# Fitting a Minibinder to a DUF5678 Domain-Containing Protein

The surface that this binder covers on its target, a DUF5678 domain-containing protein, takes in a long helix, a shorter helix beside a β-strand, and an extended segment near the C-terminus. The binder is an 83-residue chain of strands and loops.

Target sequence: MTPIVLREESLIEAVNQAARQEGLDTAELVARAVRYYLAAYRQQRILIETDAWQRLDAQERARFEGRYVAVCHGQVVDSDPDQGELYRRIHDRYGNQSVLITPGGSQPATRYRIRSARR

Starting binder: DKFEIIADVNPNYVLEPAGEDEPDLYVVFDAIMTLDGETYDVNVQLAKFEDEEITEAEYLFVFDKDTNELLLEADRDEFEVEQ

Backbone model:
Amino acid sequence: MTPIVLREESLIEAVNQAARQEGLDTAELVARAVRYYLAAYRQQRILIETDAWQRLDAQERARFEGRYVAVCHGQVVDSDPDQGELYRRIHDRYGNQSVLITPGGSQPATRYRIRSARR
Amino acid sequence: DKFEIIADVNPNYVLEPAGEDEPDLYVVFDAIMTLDGETYDVNVQLAKFEDEEITEAEYLFVFDKDTNELLLEADRDEFEVEQ
Repeated sequence: MTPIVLREESLIEAVNQAARQEGLDTAELVARAVRYYLAAYRQQRILIETDAWQRLDAQERARFEGRYVAVCHGQVVDSDPDQGELYRRIHDRYGNQSVLITPGGSQPATRYRIRSARR
Repeated sequence: DKFEIIADVNPNYVLEPAGEDEPDLYVVFDAIMTLDGETYDVNVQLAKFEDEEITEAEYLFVFDKDTNELLLEADRDEFEVEQ
């Protein structure tokens, strides 16, 4: 794995100053900033691709009943009844991109509960 | 930071490029979060390995649904997931 190197002096100075203000070392601040950006990027991509999927009329979406669909660049690019198989194909074909994988039709809701750890 | 997130949804999944030892599948859904007594409409992202259950998720990211601001980021030892 090749390290990523930041070389712009003014940015490095700004990052160092921010790290001092937050009480973090510089590497920790950079990692935090990158994770934040990537999470926000995923959210934006999800919103875009979900909107594209939802703009298909109900008849078109019904063609994918019983399948998971992969959406990329506003288009359905693949589907499979088996999420694992779809994941593997999309990973192989689109491994350097964000791809939405969503259920194609109605499915029973799943209940999720997430809470802070007590320790 | 005490929080609880509750949802009854069909999640979406997002595949992302990742390093060898990093999760590359994100489970994504809308939810309601209580954080330090305040209630938020949120979008949740849980990062996990494809072959593991969601209860083994490695990272949690929570966004305000209206503003898209990141409200909460947590590592595996800071949260618990239950189905």

All structures and effects on binding described here come from computation, not measurement. Each round applies a pair of swaps to the incumbent, the best design so far, and is judged against it. Swaps always name binder residues.

## Along the C-terminal strand

Round 1 introduces L60M and E78L, and computed binding stays about level. Methionine at binder position 60 rests against target Ile114, as leucine does. Loop position 78 hydrogen-bonds to target Ala117 from backbone to backbone, a link that survives the change of side chain. The starting design remains the incumbent.

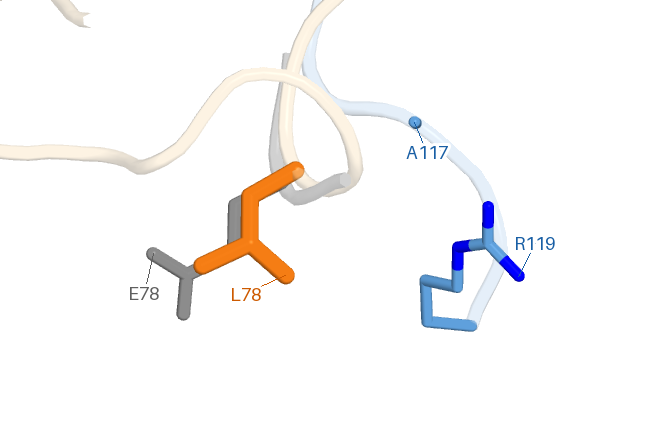
E78L beside target Ala117 and Arg119, with the old side chain gray, the new one orange and target residues blue. The close-ups each come from a single predicted structure, whose polar contacts are dashed; some don't hold up in repeat predictions, and the text doesn't count them.

In round 2, E4M and N43K make little difference to predicted binding and are not kept. Position 4, on the binder's first strand, trades a salt bridge with target Arg113 for simple packing, while binder Lys43 meets target Gln43 as the asparagine does. That salt bridge appears dispensable in this pairing.

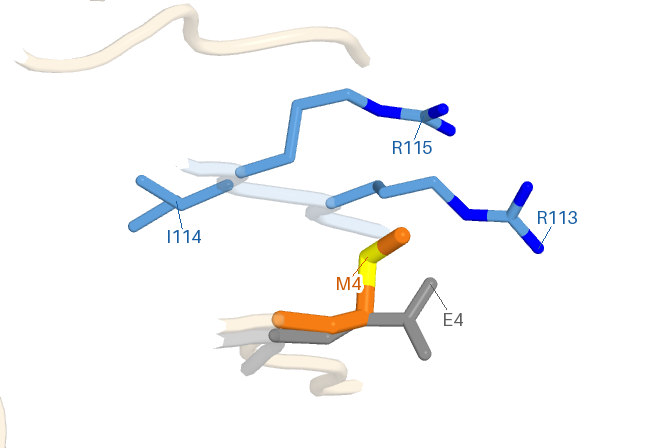
E4M with target Arg113, Ile114 and Arg115.

Round 3 tries D77E and F79R, with essentially no change in computed binding. Either acid at binder position 77 only grazes target Ala117. Arginine at 79 gives up the phenylalanine's close fit against target Ile114, but binder Phe3 now reaches that residue, perhaps compensating. The incumbent stands.

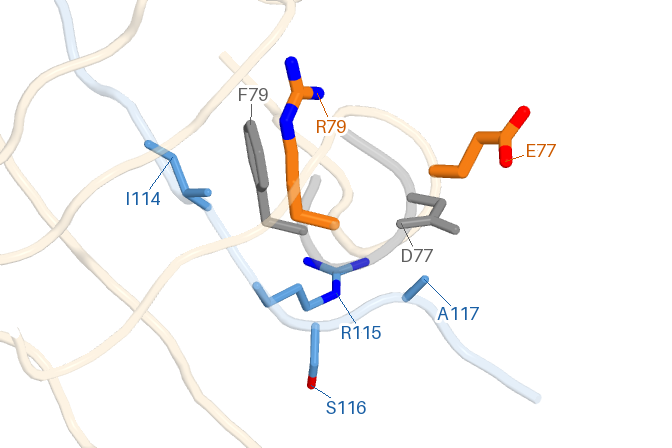
F79R and D77E along target residues Ile114 to Ala117.

## The helices and the strands beside them

Round 4 combines L15Y with D75Y and is predicted to strengthen binding. Leu15, on the binder's second strand, lies against Tyr87, Ile90 and His91 of the target's shorter helix. Tyrosine keeps those neighbors, extends its packing to target Gly95 and Val99, and hydrogen-bonds to the Gly95 backbone. A ring with a polar tip plausibly suits a hydrophobic patch that ends in exposed backbone.

Binder Tyr75 leans on target Arg32, where the aspartate has no steady partner, and binder Glu22 gains a salt bridge to target Arg35. Neither swap can be credited alone, and both enter the new incumbent.

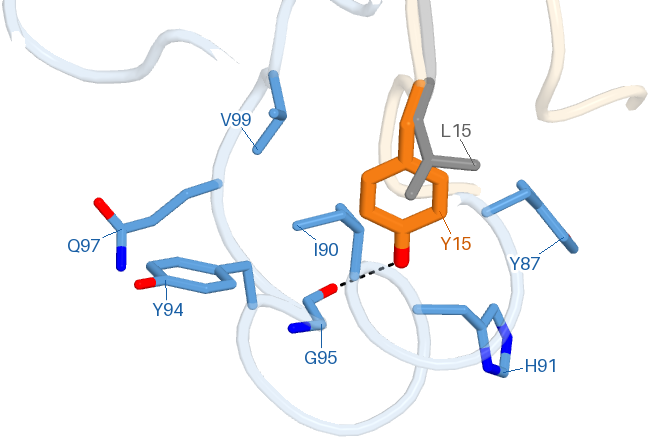
L15Y among target Tyr87, Ile90, His91, Gly95 and Val99.

With F63R and E82W in round 5, computed binding goes down. Binder Phe63 covers Ala39, Ala40 and Gln43 on the target's long helix, whereas arginine retains only Ala40. A charged group is probably a poor cover for alanine methyls. Binder Trp82 keeps the backbone bond to target Arg113 but forfeits the glutamate's salt bridge with target Arg115, so either swap could contribute. Both are dropped.

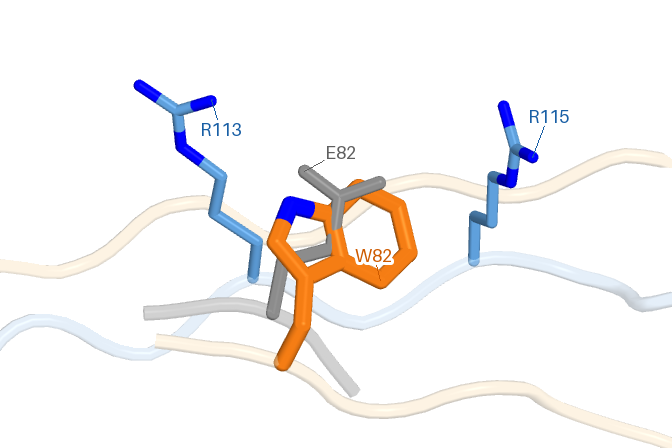
E82W with target Arg113 and Arg115.

Round 6 brings V27S and Q83R, which are predicted to weaken binding sharply. Val27, on the binder's third strand, touches target Tyr112, and serine loses that contact. The binder's terminal Arg83 keeps target Thr110 and adds Tyr112, yet binder Tyr13 and Tyr15 both lose packing elsewhere. Replacing a strand-favoring valine with a small polar residue may unsettle the sheet. The incumbent is retained.

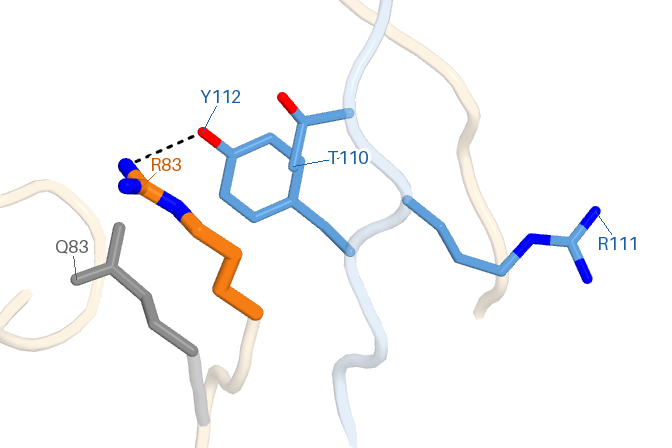
Q83R near target Thr110, Arg111 and Tyr112.

Round 7 pairs K2H with Y13V, and predicted binding falls. Binder position 2 merely brushes target Ser116 in either form. Binder Tyr13, however, spans target Tyr68, Gln83 and Ile101, and valine preserves only the backbone bond to Ile101. The shorter side chain seems unable to fill this site, and the pair is set aside.

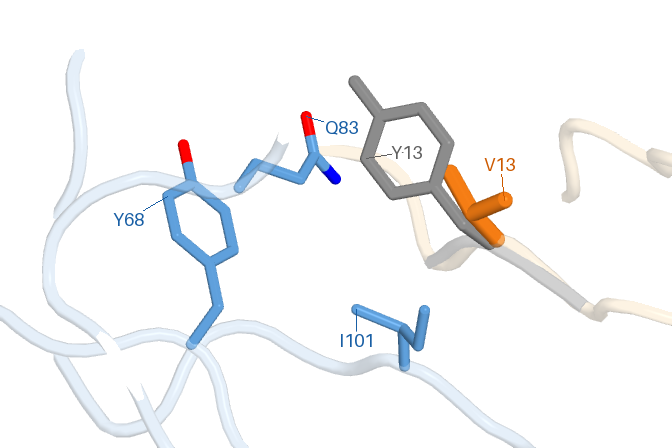
Y13V facing target Tyr68, Gln83 and Ile101.

Y15R and F63R, in round 8, are predicted to weaken binding. Binder Arg15 still hydrogen-bonds to target Gly95 but lacks the tyrosine's hydrophobic contacts with target Ile90 and Val99. Binder Arg63 gains a bond to the backbone of target Tyr36 and loses target Gln43. Since F63R also features in round 5, the decline cannot be pinned on Y15R. Neither is kept.

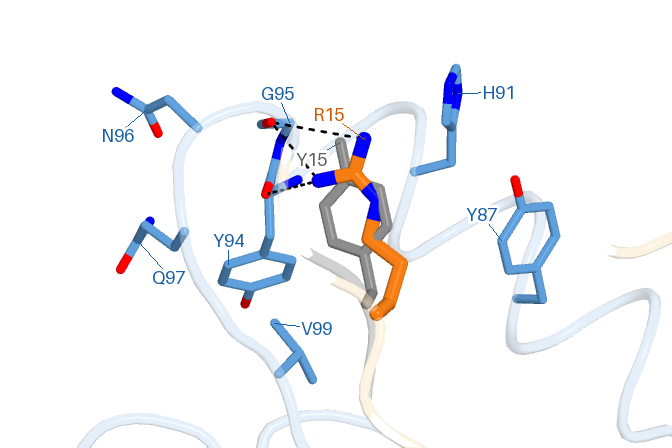
Y15R among target Tyr87, His91, Gly95 and Val99.

Round 9 makes the swaps N43L and E50Y, and computed binding declines. Leucine cannot reproduce the hydrogen bond that binder Asn43 makes to target Gln43 in the incumbent. Tyrosine at loop position 50 keeps target Tyr87 and adds His91, while binder Tyr15 loses its bond to target Gly95 and its packing with Val99. The new ring may intrude on the site Tyr15 uses. The incumbent is unchanged.

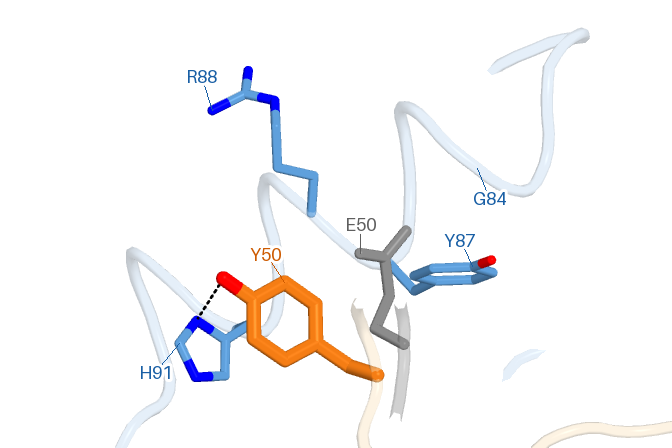
E50Y beside target Gly84, Tyr87, Arg88 and His91.

Round 10 tests V14L and E73V, and computed binding goes up. Binder Leu14 meets the same target residues as valine, Arg42 and Ile46, and may fill the space more completely. Binder Glu73 only skims target Arg32 and Tyr36, whereas valine settles against the Tyr36 ring. Closer nonpolar packing along the long helix is a reasonable explanation for their joint effect, which comes despite binder Tyr15 losing its bond to target Gly95. Both swaps are carried forward.

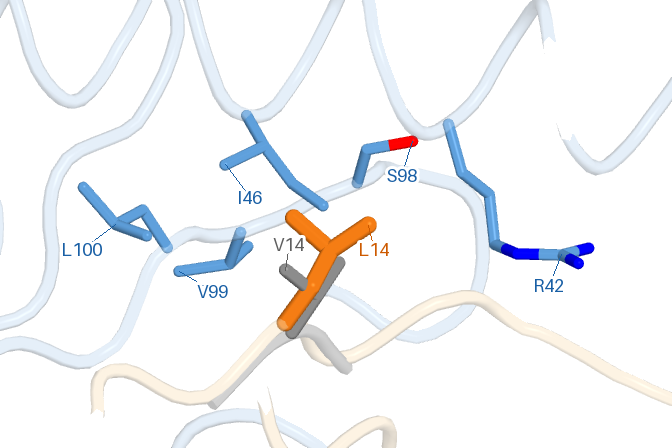
V14L with target Arg42, Ile46 and Ser98 to Leu100.

In round 11, D1S and L70M leave predicted binding much as it is. The binder's first residue stays at the fringe of target Ser116. Methionine at loop position 70 extends the leucine's contact with target Tyr36 to Ala39 and Ala40. The wider contact brings no evident benefit, and neither swap is adopted.

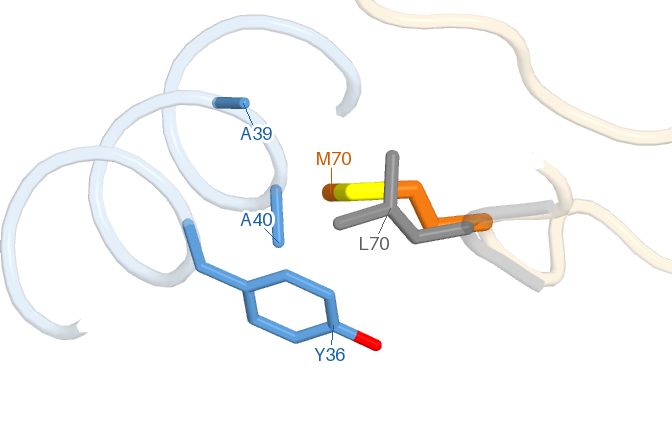
L70M against target Tyr36, Ala39 and Ala40.

## Around target Tyr112, Tyr87 and Ile114

Round 12 introduces N12M and F29K, and computed binding drops steeply. Binder Met12 still touches target Leu100 and Thr102 but lacks the asparagine's hydrogen bond to Thr102. Binder Phe29 sits against target Tyr112, while lysine abandons that ring and scarcely reaches target Thr50. The lost bond and a charge in an aromatic site may both be costly. The swaps are discarded.

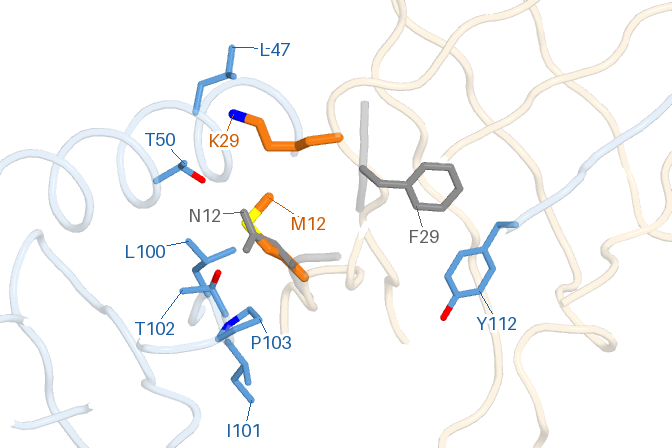
N12M and F29K with target Thr50, Leu100, Thr102 and Tyr112.

Round 13 joins E50Y to E78Q and is predicted to weaken binding. Binder position 78 keeps its backbone bond to target Ala117. Position 50 shifts from target Tyr87 to His91, and binder Tyr15 loses packing with target Tyr87 and Val99. As in round 9, a ring at 50 accompanies a disturbed Tyr15, which supports the idea of crowding. The incumbent holds.

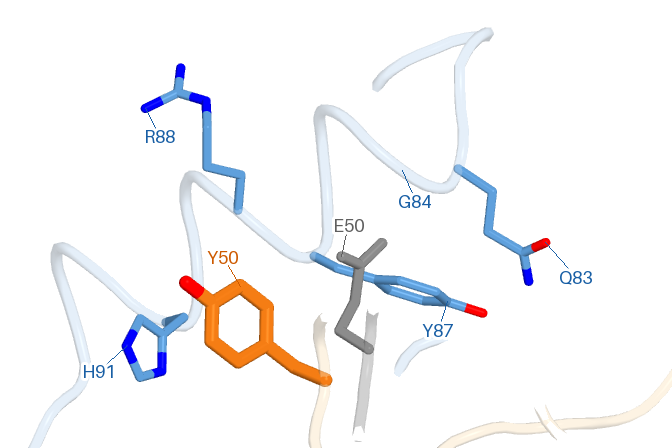
E50Y near target Gln83, Tyr87 and His91.

With E78D and F79E in round 14, computed binding goes down. The swapped positions retain their respective target partners, Ala117 and Ile114, so the direct contacts do not explain the result. Elsewhere, binder Leu46 parts from target Ile114 and binder Tyr59 loses its bond to target Arg35. Removal of the ring alone is an unlikely cause, given the neutral result with F79R. The pair is rejected.

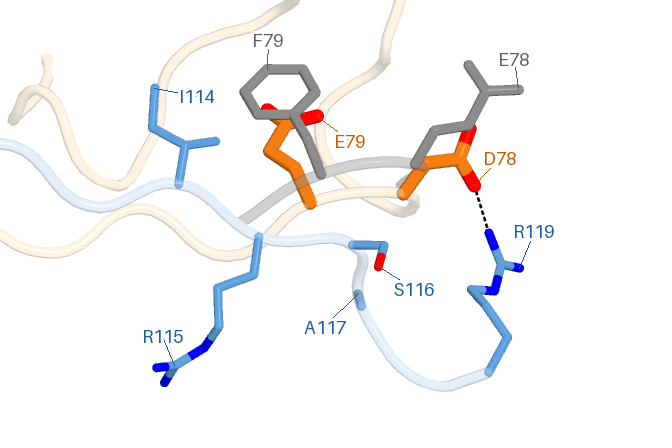
F79E and E78D beside target Ile114 to Ala117 and Arg119.

## Target Arg42 and the binder's second strand

Round 15 applies Y26R and F61L, and predicted binding weakens greatly. Binder Tyr26 lies along target Arg42 and hydrogen-bonds to it, whereas arginine brings a like charge close, probably causing repulsion. Binder Leu61 hardly reaches target Ala39, which the phenylalanine covers. Binder Gln45 and Tyr59 also lose hydrogen bonds to this helix, suggesting wider disruption. The incumbent stays.

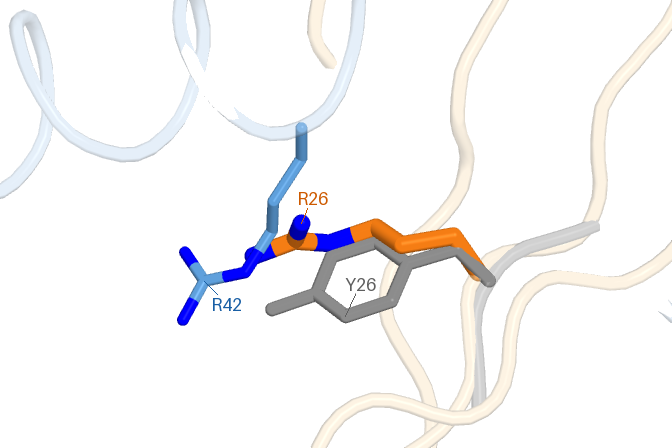
Y26R next to target Arg42.

Round 16 tries N12D and E50A, and computed binding holds roughly steady. Aspartate at binder position 12 preserves the hydrogen bond to target Thr102 that methionine loses. Binder Ala50 touches target Tyr87 as glutamate does, consistent with a position that tolerates a small residue better than a ring. Neither swap is carried forward.

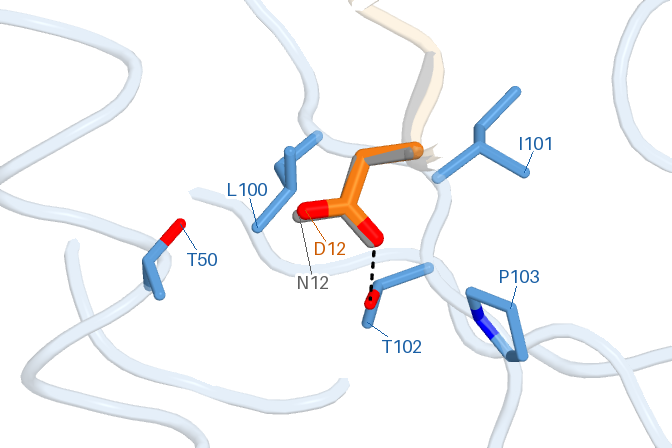
N12D with target Thr50 and Leu100 to Pro103.

In round 17, P11W and Y13L are predicted to weaken binding. Binder Trp11 keeps the proline's contact with target Tyr112 and adds a hydrogen bond, but neighboring binder Val9 and Asn10 lose packing, perhaps because proline shapes this loop. Binder Leu13 keeps target Gln83 and the backbone bond to Ile101, yet no longer nestles against Ile101, echoing valine's shortfall. Both swaps are left behind.

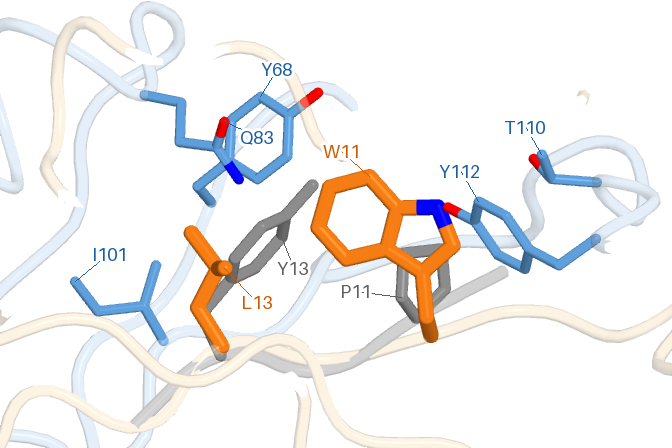
Y13L and P11W with target Tyr68, Gln83, Ile101 and Tyr112.

## The whole interface

The best design is the incumbent from round 10, carrying V14L, L15Y, E73V and D75Y. Its predicted binding is far stronger than that of the starting design, and its interface is modelled with confidence.

Final binder: DKFEIIADVNPNYLYEPAGEDEPDLYVVFDAIMTLDGETYDVNVQLAKFEDEEITEAEYLFVFDKDTNELLLVAYRDEFEVEQ

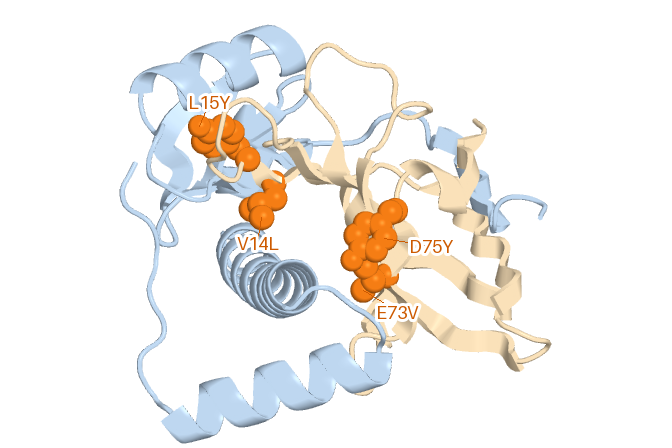
The final complex, with the target pale blue, the binder pale orange and side chains that differ from the start as orange spheres.

The predictions favor a binder that pairs its first and seventh strands with the target's C-terminal segment, and its second strand with target Val99 and Ile101. On that framework, they favor tyrosines at binder positions 13 and 15 against the shorter helix. Along the long helix, the preferred binder residues are nonpolar or aromatic (Leu14, Phe61, Phe63, Val73 and Tyr75), with Tyr26 hydrogen-bonding to target Arg42. Hydrophobic residues at binder positions 27 and 29, and a short hydrogen-bonding one at 12, also appear worth keeping.

The computed results argue against positive charge at binder positions 26, 29 and 63, smaller side chains at 13, a bulky ring at 50 and possibly an acid at 79. Because every swap is tested with a partner, each of these preferences remains an inference from paired changes.